The target was a copper amine oxidase-like N-terminal domain-containing protein from unclassified Gloeobacterales, and the chain used here may be only one domain of it.

Target sequence: MAEPTAVASEPVILLDVTMTDGQPYVSLMDVANRLKAKLEVLAEERVVRLIYGDLQASIGENALLSVNQQLVLLSIPPYWSKDEMFVPLDAVQKIFYADIRWRIQTRQVVFLLPRRLGAER

The site combined strand residues (T20, Q23, Y25, L64, L71, L73 and Y79) with loop residues (D21, E61, N62, A63, L74, S75, I76 and P77). It therefore offered a greasy surface built largely from leucines, I76 and P77, edged by polar groups and two acids, D21 and E61.

The binder was a 63-residue minibinder that met this site with two helices.

Starting binder sequence: SEELRELLEGLRKLAEWIERRIRYLKENREDYSREEYEERLERRQNQLRAIRKDMRRIERAMQ

Folding the sequences together gives this model.
Amino acid sequence: MAEPTAVASEPVILLDVTMTDGQPYVSLMDVANRLKAKLEVLAEERVVRLIYGDLQASIGENALLSVNQQLVLLSIPPYWSKDEMFVPLDAVQKIFYADIRWRIQTRQVVFLLPRRLGAER
Amino acid sequence: SEELRELLEGLRKLAEWIERRIRYLKENREDYSREEYEERLERRQNQLRAIRKDMRRIERAMQ
């Protein structure tokens, strides 16, 4: 009797979605906690730098995201609330080159990271 | 440069979208508590200010 073959897993992070003014956001702190990424908070400037291995991103309330010194435009701007940054879903996509899957029943989003980022130390 | 023009156009469209969100918020003020309305309005105004600042930076760089 053979055990079912385990499916090879993609590196995955599951995040709660906050609906703010009708738009989906995730907590950047929540992202960092799940990935064990480092956040450097520049509170006076309302900017957060995220560091994850070789990835460095700078996130402010404007829609221009800097990822490894490349500028990309977000679909909606992040916002600052109570000493943390909330980012639109495409910010996580563009920082980590991730795919998105909605879990509507639990109001969560699943980000599928490239194996290179998720597997590397 | 063409990359800067594309960024500027994207920022312009986003600024217009935020302006529409602010207008919607003002037109539907009664749907929100005073505190919620003020928080949402401030958030959008901060975002719009930051986007317009970036637009000016890019326009100067394109000069």
């Amino acid at each position: 009797m053979a055990e079912p073959t385990a499916v090879a897993s993609e590196p995955v992070i599951l995040l709660d979605v906050t609906m703010t003014d009708g738009q989906p956001y995730v907590s950047l702190m929540d992202v960092a906690n799940r990935l064990k990424a480092k956040l450097e908070v520049l509170a006076e400037e309302r900017v957060v730098r995220l560091i994850y291995g070789d990835l460095q991103a700078s996130i402010g309330e404007n829609a221009l995201l800097s990822v490894n010194q490349q500028l990309v435009l977000l679909s909606i701007p992040p916002y600052w609330s109570k000493d943390e940054m909330f980012v639109p879903l495409d910010a996580v996509q563009k920082i980590f080159y991730a795919d998105i899957r909605w879990r509507i029943q639990t109001r969560q989003v699943v980000f599928l990271l490239p194996r290179r980022l998720g597997a590397e130390r | 440069s063409e990359e800067l023009r594309e960024l500027l156009e994207g920022l312009r469209k986003l600024a217009e979208w935020i302006e529409r969100r602010i207008r919607y918020l003002k037109e539907n003020r009664e749907d929100y508590s005073r505190e919620e309305y003020e928080e949402r309005l401030e958030r959008r105004q901060n975002q719009l200010r930051a986007i317009r600042k970036d637009m000016r930076r890019i326009e100067r760089a394109m000069q």

In the starting design, helix 1 supplied mostly hydrophobic contacts: L11 lay against the target's L64 and L73, L14 against I76 and P77, W17 against Q23 and I76, and I18 against P77. Helix 2 was more polar. R40 and R44 formed salt bridges with D21, R43 lay against T20 and Y79, Q47 engaged P77, A50 met N62, and D54 hydrogen-bonded to N62 while also touching L64.

Every structure and binding effect described here was computed, and only experiments could confirm them. Each variant was compared with the template, meaning the best design so far, which at first was the starting design.

### Trial 1: L11F

This substitution replaced a helix 1 leucine that sat against the target's L64 and L73. It exchanged a branched aliphatic side chain for a larger, flat aromatic ring.

With L11F, the predicted affinity of the binder for the target fell by a large margin. No reliable placement emerged for F11, so its contacts could not be read. The ring may have been too bulky for the space leucine had filled. The template stayed unchanged.

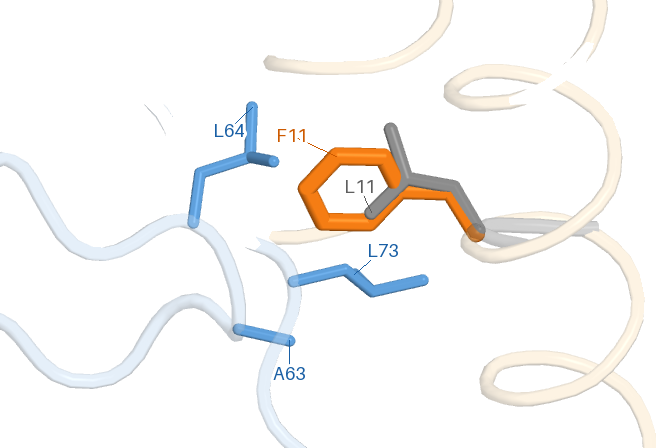
L11F laid onto the earlier design's pose, with the old side chain in gray, the new one in orange and the target's A63, L64 and L73 in blue. Each close-up shows one of several predicted models, with close polar atoms joined by dashes; a bond that most other predictions lack is treated as absent in the text.

### Trial 2: L14F

One helical turn further along, L14 rested on the target's I76 and P77. This substitution also put phenylalanine in place of leucine.

The predicted change in binding for L14F was a large decrease. The modelled interface was again too uncertain to assign contacts to the new residue. Extra size is a plausible cause, though the structure could not show it. The template was kept.

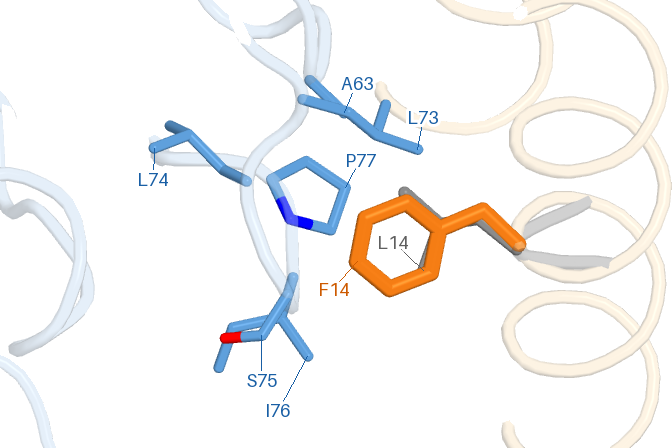
L14F laid onto the earlier design's pose, with the target's A63, L73, L74, S75, I76 and P77.

### Trial 3: R21K

R21, near the end of helix 1, made only a slight contact with the target's D21. The substitution preserved the positive charge but changed the group that carried it.

Binding to the target under R21K was predicted to be improved. Yet K21 showed no lasting contact with the target, so the contacts did not explain the gain. R21K was carried forward into the template.

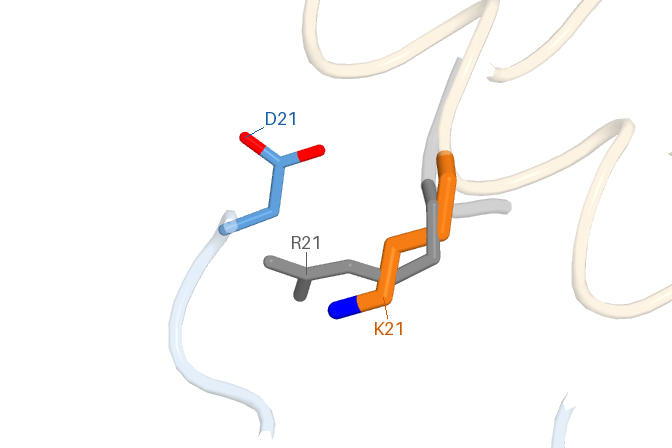
R21K beside the target's D21.

### Trial 4: R43H

In the new template, R43 on helix 2 lay against the target's T20 and Y79 and formed a salt bridge with D21. Histidine is shorter than arginine and often uncharged.

The computed verdict on binding for R43H was worsened. H43 still lay against Y79 and gained a hydrogen bond to the backbone of the target's W80, but its contacts with T20 and D21 were gone. Losing the salt bridge probably cost more than the new hydrogen bond returned. The template did not change.

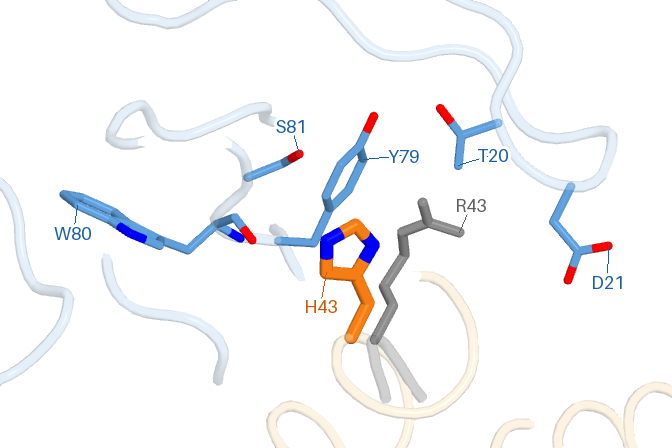
R43H with the target's T20, D21, Y79, W80 and S81.

### Trial 5: L14F

The same substitution was tried again, now in the template carrying K21. Here L14 made only light contact with the target's A63, L73, L74, S75 and I76.

L14F on the target was a probable impairment, and the predicted loss was large. As before, F14 had no dependable modelled position. The repeat suggested that the problem with phenylalanine did not depend on having arginine at position 21. The template remained as it was.

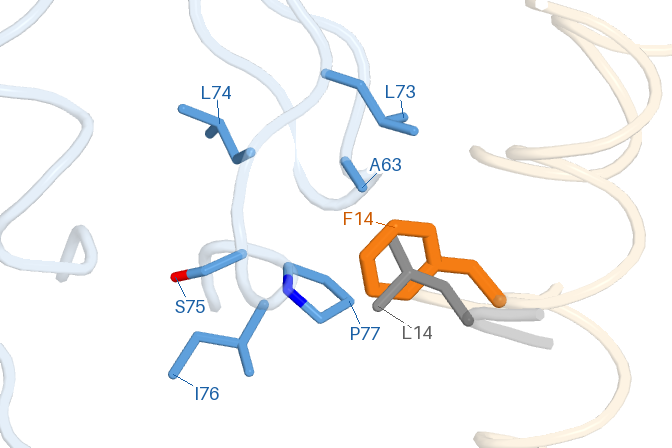
L14F in the template carrying K21, with the target's A63, L73, L74, S75, I76 and P77.

### Trial 6: R44I

R44 on helix 2 formed a salt bridge with the target's D21. The substitution gave up that charge for a hydrophobic side chain.

The R44I variant's predicted affinity for the target increased by a large margin. I44 still lay against D21, without the salt bridge. Elsewhere, L14 settled on S75, I18 on I76, and K21 gained a hydrogen bond to the backbone of D21. One possible reason is that R40 and R43 already supplied positive charge nearby, leaving R44's charge dispensable. R44I joined R21K in the template.

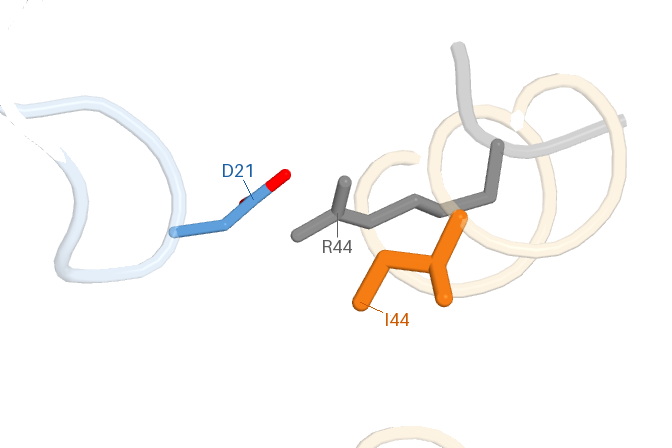
R44I beside the target's D21.

### Trial 7: N46H

N46 on helix 2 had no stable contact with the target. Histidine brought a larger, aromatic side chain that can also hydrogen-bond.

With N46H, the predicted affinity of the binder for the target rose. H46 now lay against the target's E61 and hydrogen-bonded to it. The likely reason is that a polar ring, able to carry positive charge, suited an acidic neighbor. N46H was carried forward, so the template now held R21K, R44I and N46H.

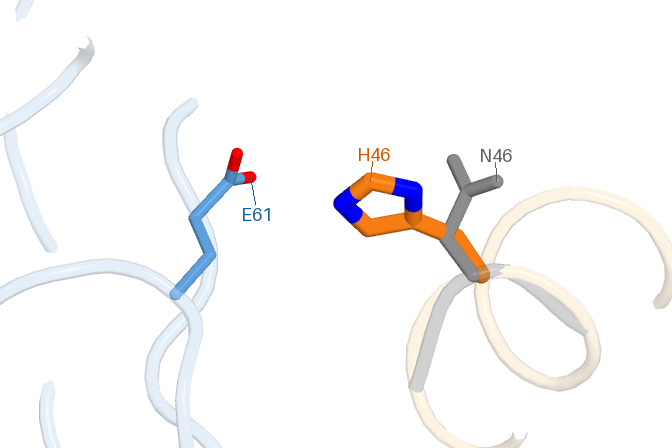
N46H beside the target's E61.

### Trial 8: L14P

In this template, L14 lay against the target's S75 and I76. Proline is smaller than leucine and fits poorly in the middle of a helix.

The predicted change in binding for L14P was a large decrease. P14 made only faint contact with A63, L74 and S75. I18 moved from I76 to P77, R40 no longer lay against D21, and D54 lost its hydrogen bond to the backbone of L64. Proline's tendency to disrupt helices could account for such widespread changes. The template was retained.

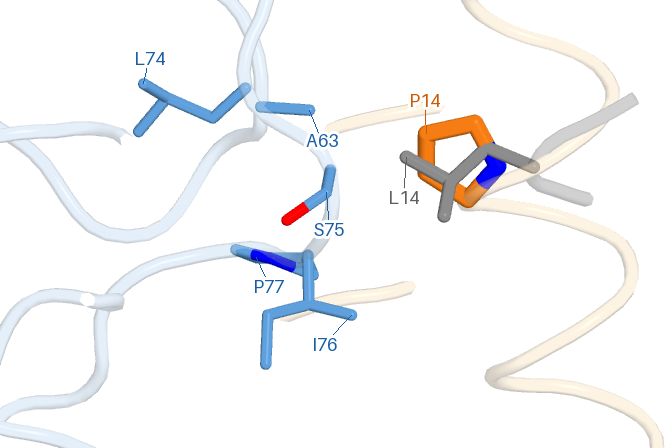
L14P with the target's A63, L74, S75, I76 and P77.

### Trial 9: R57Q

R57, toward the end of helix 2, grazed the target's L71. Glutamine was shorter and uncharged.

Binding to the target under R57Q was predicted to be preserved. Q57 had no stable contact with the target, and L14 no longer lay against I76. The original contact was so slight that the arginine probably contributed little. With no gain, the substitution was not carried forward.

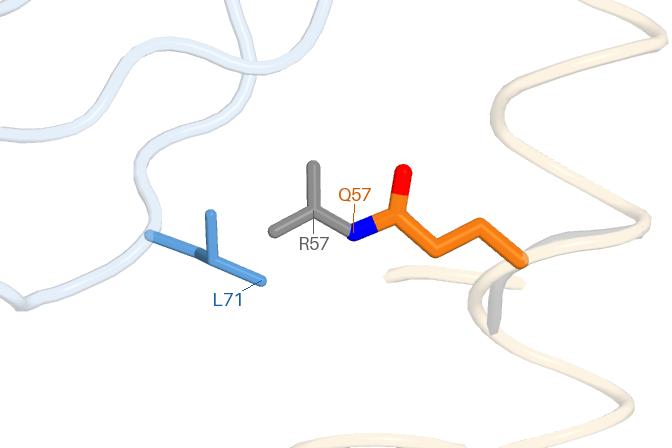
R57Q beside the target's L71.

### Trial 10: L14I

L14 again began against the target's S75 and I76. Isoleucine has the same number of carbons as leucine but branches closer to the backbone.

The computed verdict on binding for L14I was worsened, and markedly so. I14 kept S75 but lost I76. I18 also lost I76, R40 lost D21, and R43 lost T20. Because size and greasiness were nearly unchanged, the shape of the side chain probably mattered. The template stood.

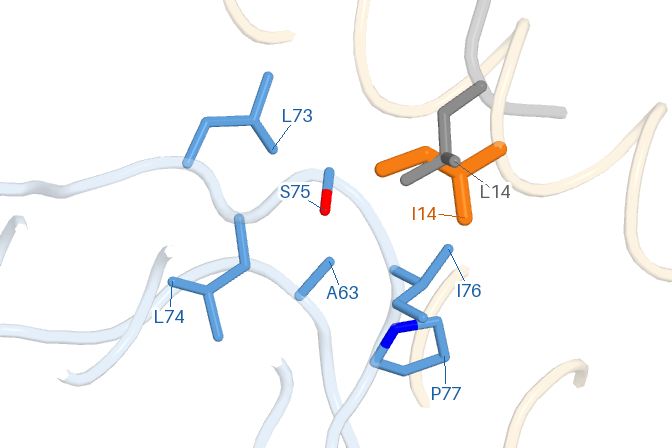
L14I with the target's A63, L73, L74, S75, I76 and P77.

### Trial 11: R43K

R43 lay against the target's T20 and Y79 and held its salt bridge with D21. Lysine kept the positive charge on a slimmer side chain.

R43K on the target was a probable impairment by the model's estimate. K43 made no stable contact with the target. L7 gained contact with L64, but L11 lost L64, I18 lost I76, and K21 lost its hydrogen bond to the backbone of D21. Charge alone apparently could not replace arginine's broader end group. The template was unchanged.

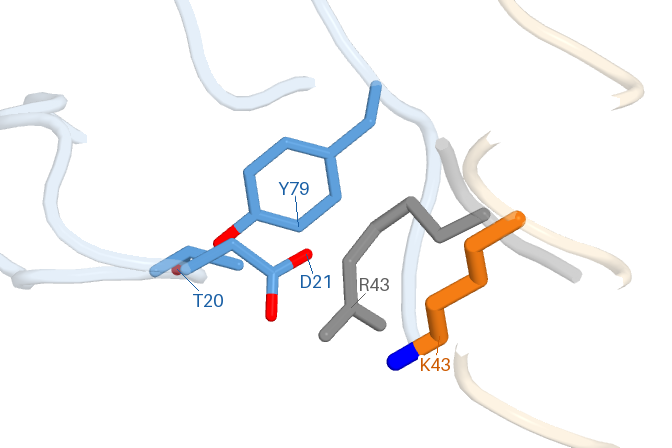
R43K with the target's T20, D21 and Y79.

### Trial 12: Q47V

Q47 on helix 2 hydrogen-bonded to the target's Y25 and to the backbone of P77, while also lying against I76 and P77. Valine could offer only hydrophobic contact.

The Q47V variant's predicted affinity for the target decreased. V47 kept P77 but lost I76 and both hydrogen bonds. L14 and I18 also lost I76, and K21 lost its hydrogen bond to the backbone of D21. The missing polar group was a likely cause. The template was kept.

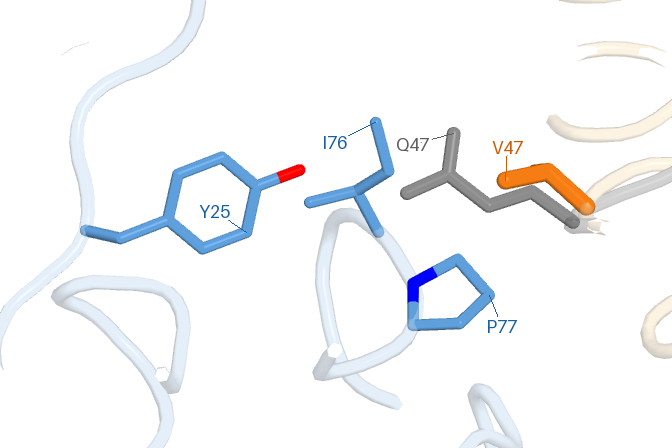
Q47V with the target's Y25, I76 and P77.

### Trial 13: Q47I

The same glutamine, with the same contacts to Y25, I76 and P77, was next replaced by isoleucine, which is larger than valine but equally unable to hydrogen-bond through its side chain.

With Q47I, the predicted affinity of the binder for the target fell by a large margin. I47 touched only P77, and the losses elsewhere matched those seen with valine. Extra greasy bulk evidently did not make up for the lost polar contacts. The contacts did not show why isoleucine fared worse than valine. The template remained in place.

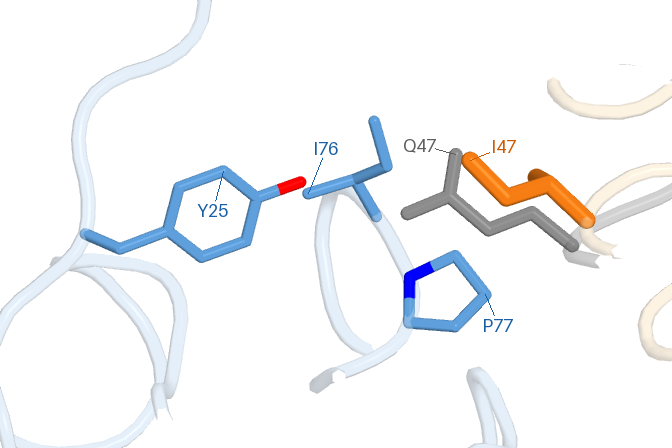
Q47I with the target's Y25, I76 and P77.

### Trial 14: L14Y

L14, lying against the target's S75 and I76, was replaced by tyrosine, an aromatic side chain with a hydroxyl group.

The predicted change in binding for L14Y was a large decrease. Y14 could not be placed with confidence, so no contacts could be compared. As with phenylalanine, a large ring may simply not have fit. The template did not change.

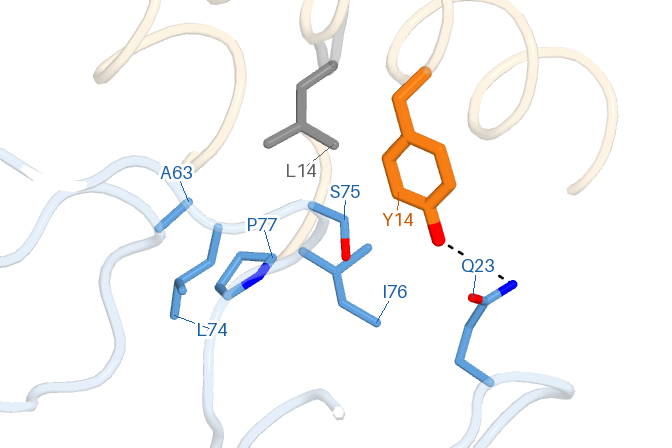
L14Y with the target's Q23, A63, L74, S75, I76 and P77.

### Trial 15: A50K

A50 on helix 2 lay against the target's N62. Lysine added length and a positive charge close to E61.

Binding to the target under A50K was predicted to be preserved. K50 lay against E61 instead of N62, while D54 lost its hydrogen bond to the backbone of A63. The new contact with an acid and the loss nearby may have offset each other. The substitution was not carried forward.

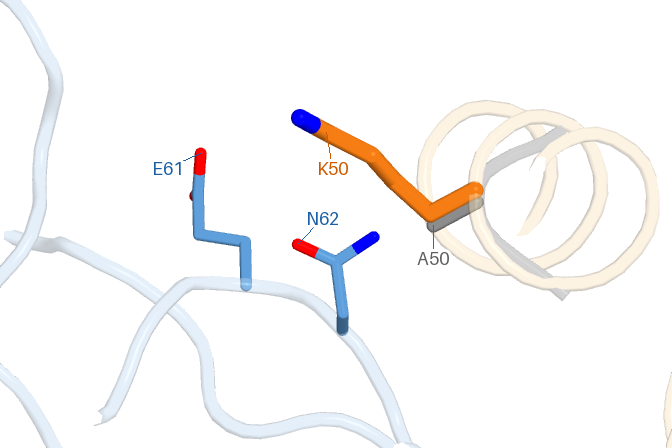
A50K with the target's E61 and N62.

### Trial 16: G10A

G10 on helix 1 made slight contact with the target's L73. Alanine added one methyl group and generally favors helices more than glycine does.

The computed verdict on binding for G10A was steady. A10 touched L73 just as lightly. L7 shifted from L71 to L73, and the backbone of A50 gained a hydrogen bond to N62, but L11 lost L64 and L14 lost I76. These gains and losses may have balanced out. The template was left as it stood.

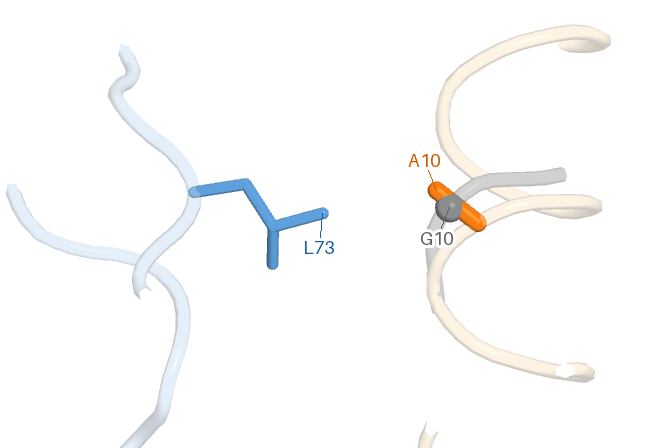
G10A beside the target's L73.

### The final design

The best design carried R21K, R44I and N46H, and its predicted binding was far better than that of the starting design.

Final binder sequence: SEELRELLEGLRKLAEWIERKIRYLKENREDYSREEYEERLERIQHQLRAIRKDMRRIERAMQ

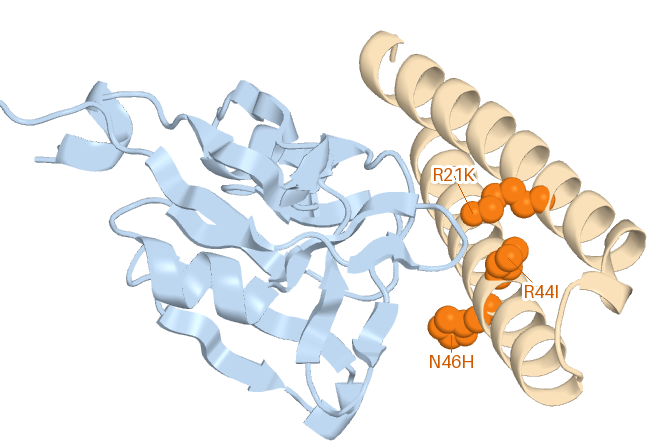
The whole final complex, with the target in pale blue, the binder in pale orange, and the side chains that differ from the start, K21, I44 and H46, as orange spheres.

### What this target wants from a binder

On helix 1, the predictions favored leucine at position 14, against S75 and I76. Phenylalanine, tyrosine, isoleucine and proline all brought large predicted losses there, so both added bulk and altered shape were best avoided. Leucine was also favored at position 11, against L64 and L73, although phenylalanine was the only alternative tried. W17 and I18 completed the greasy face near I76 but were never varied.

On helix 2, position 43 favored arginine, which reached T20, Y79 and D21 together; neither lysine nor histidine replaced it. Position 47 favored glutamine, whose side chain could hydrogen-bond as well as touch I76 and P77; valine and isoleucine could not do both.

Around the acids, more charge was not always better. Isoleucine was favored over arginine at position 44 despite the lost salt bridge with D21, while histidine at position 46 suited E61. Lysine was favored at position 21, for reasons the contacts left unclear. Positions 10, 50 and 57 tolerated the single changes tried, making them less critical in these predictions. D54 bridged N62, A63 and L64 in the final model, but its importance was not tested.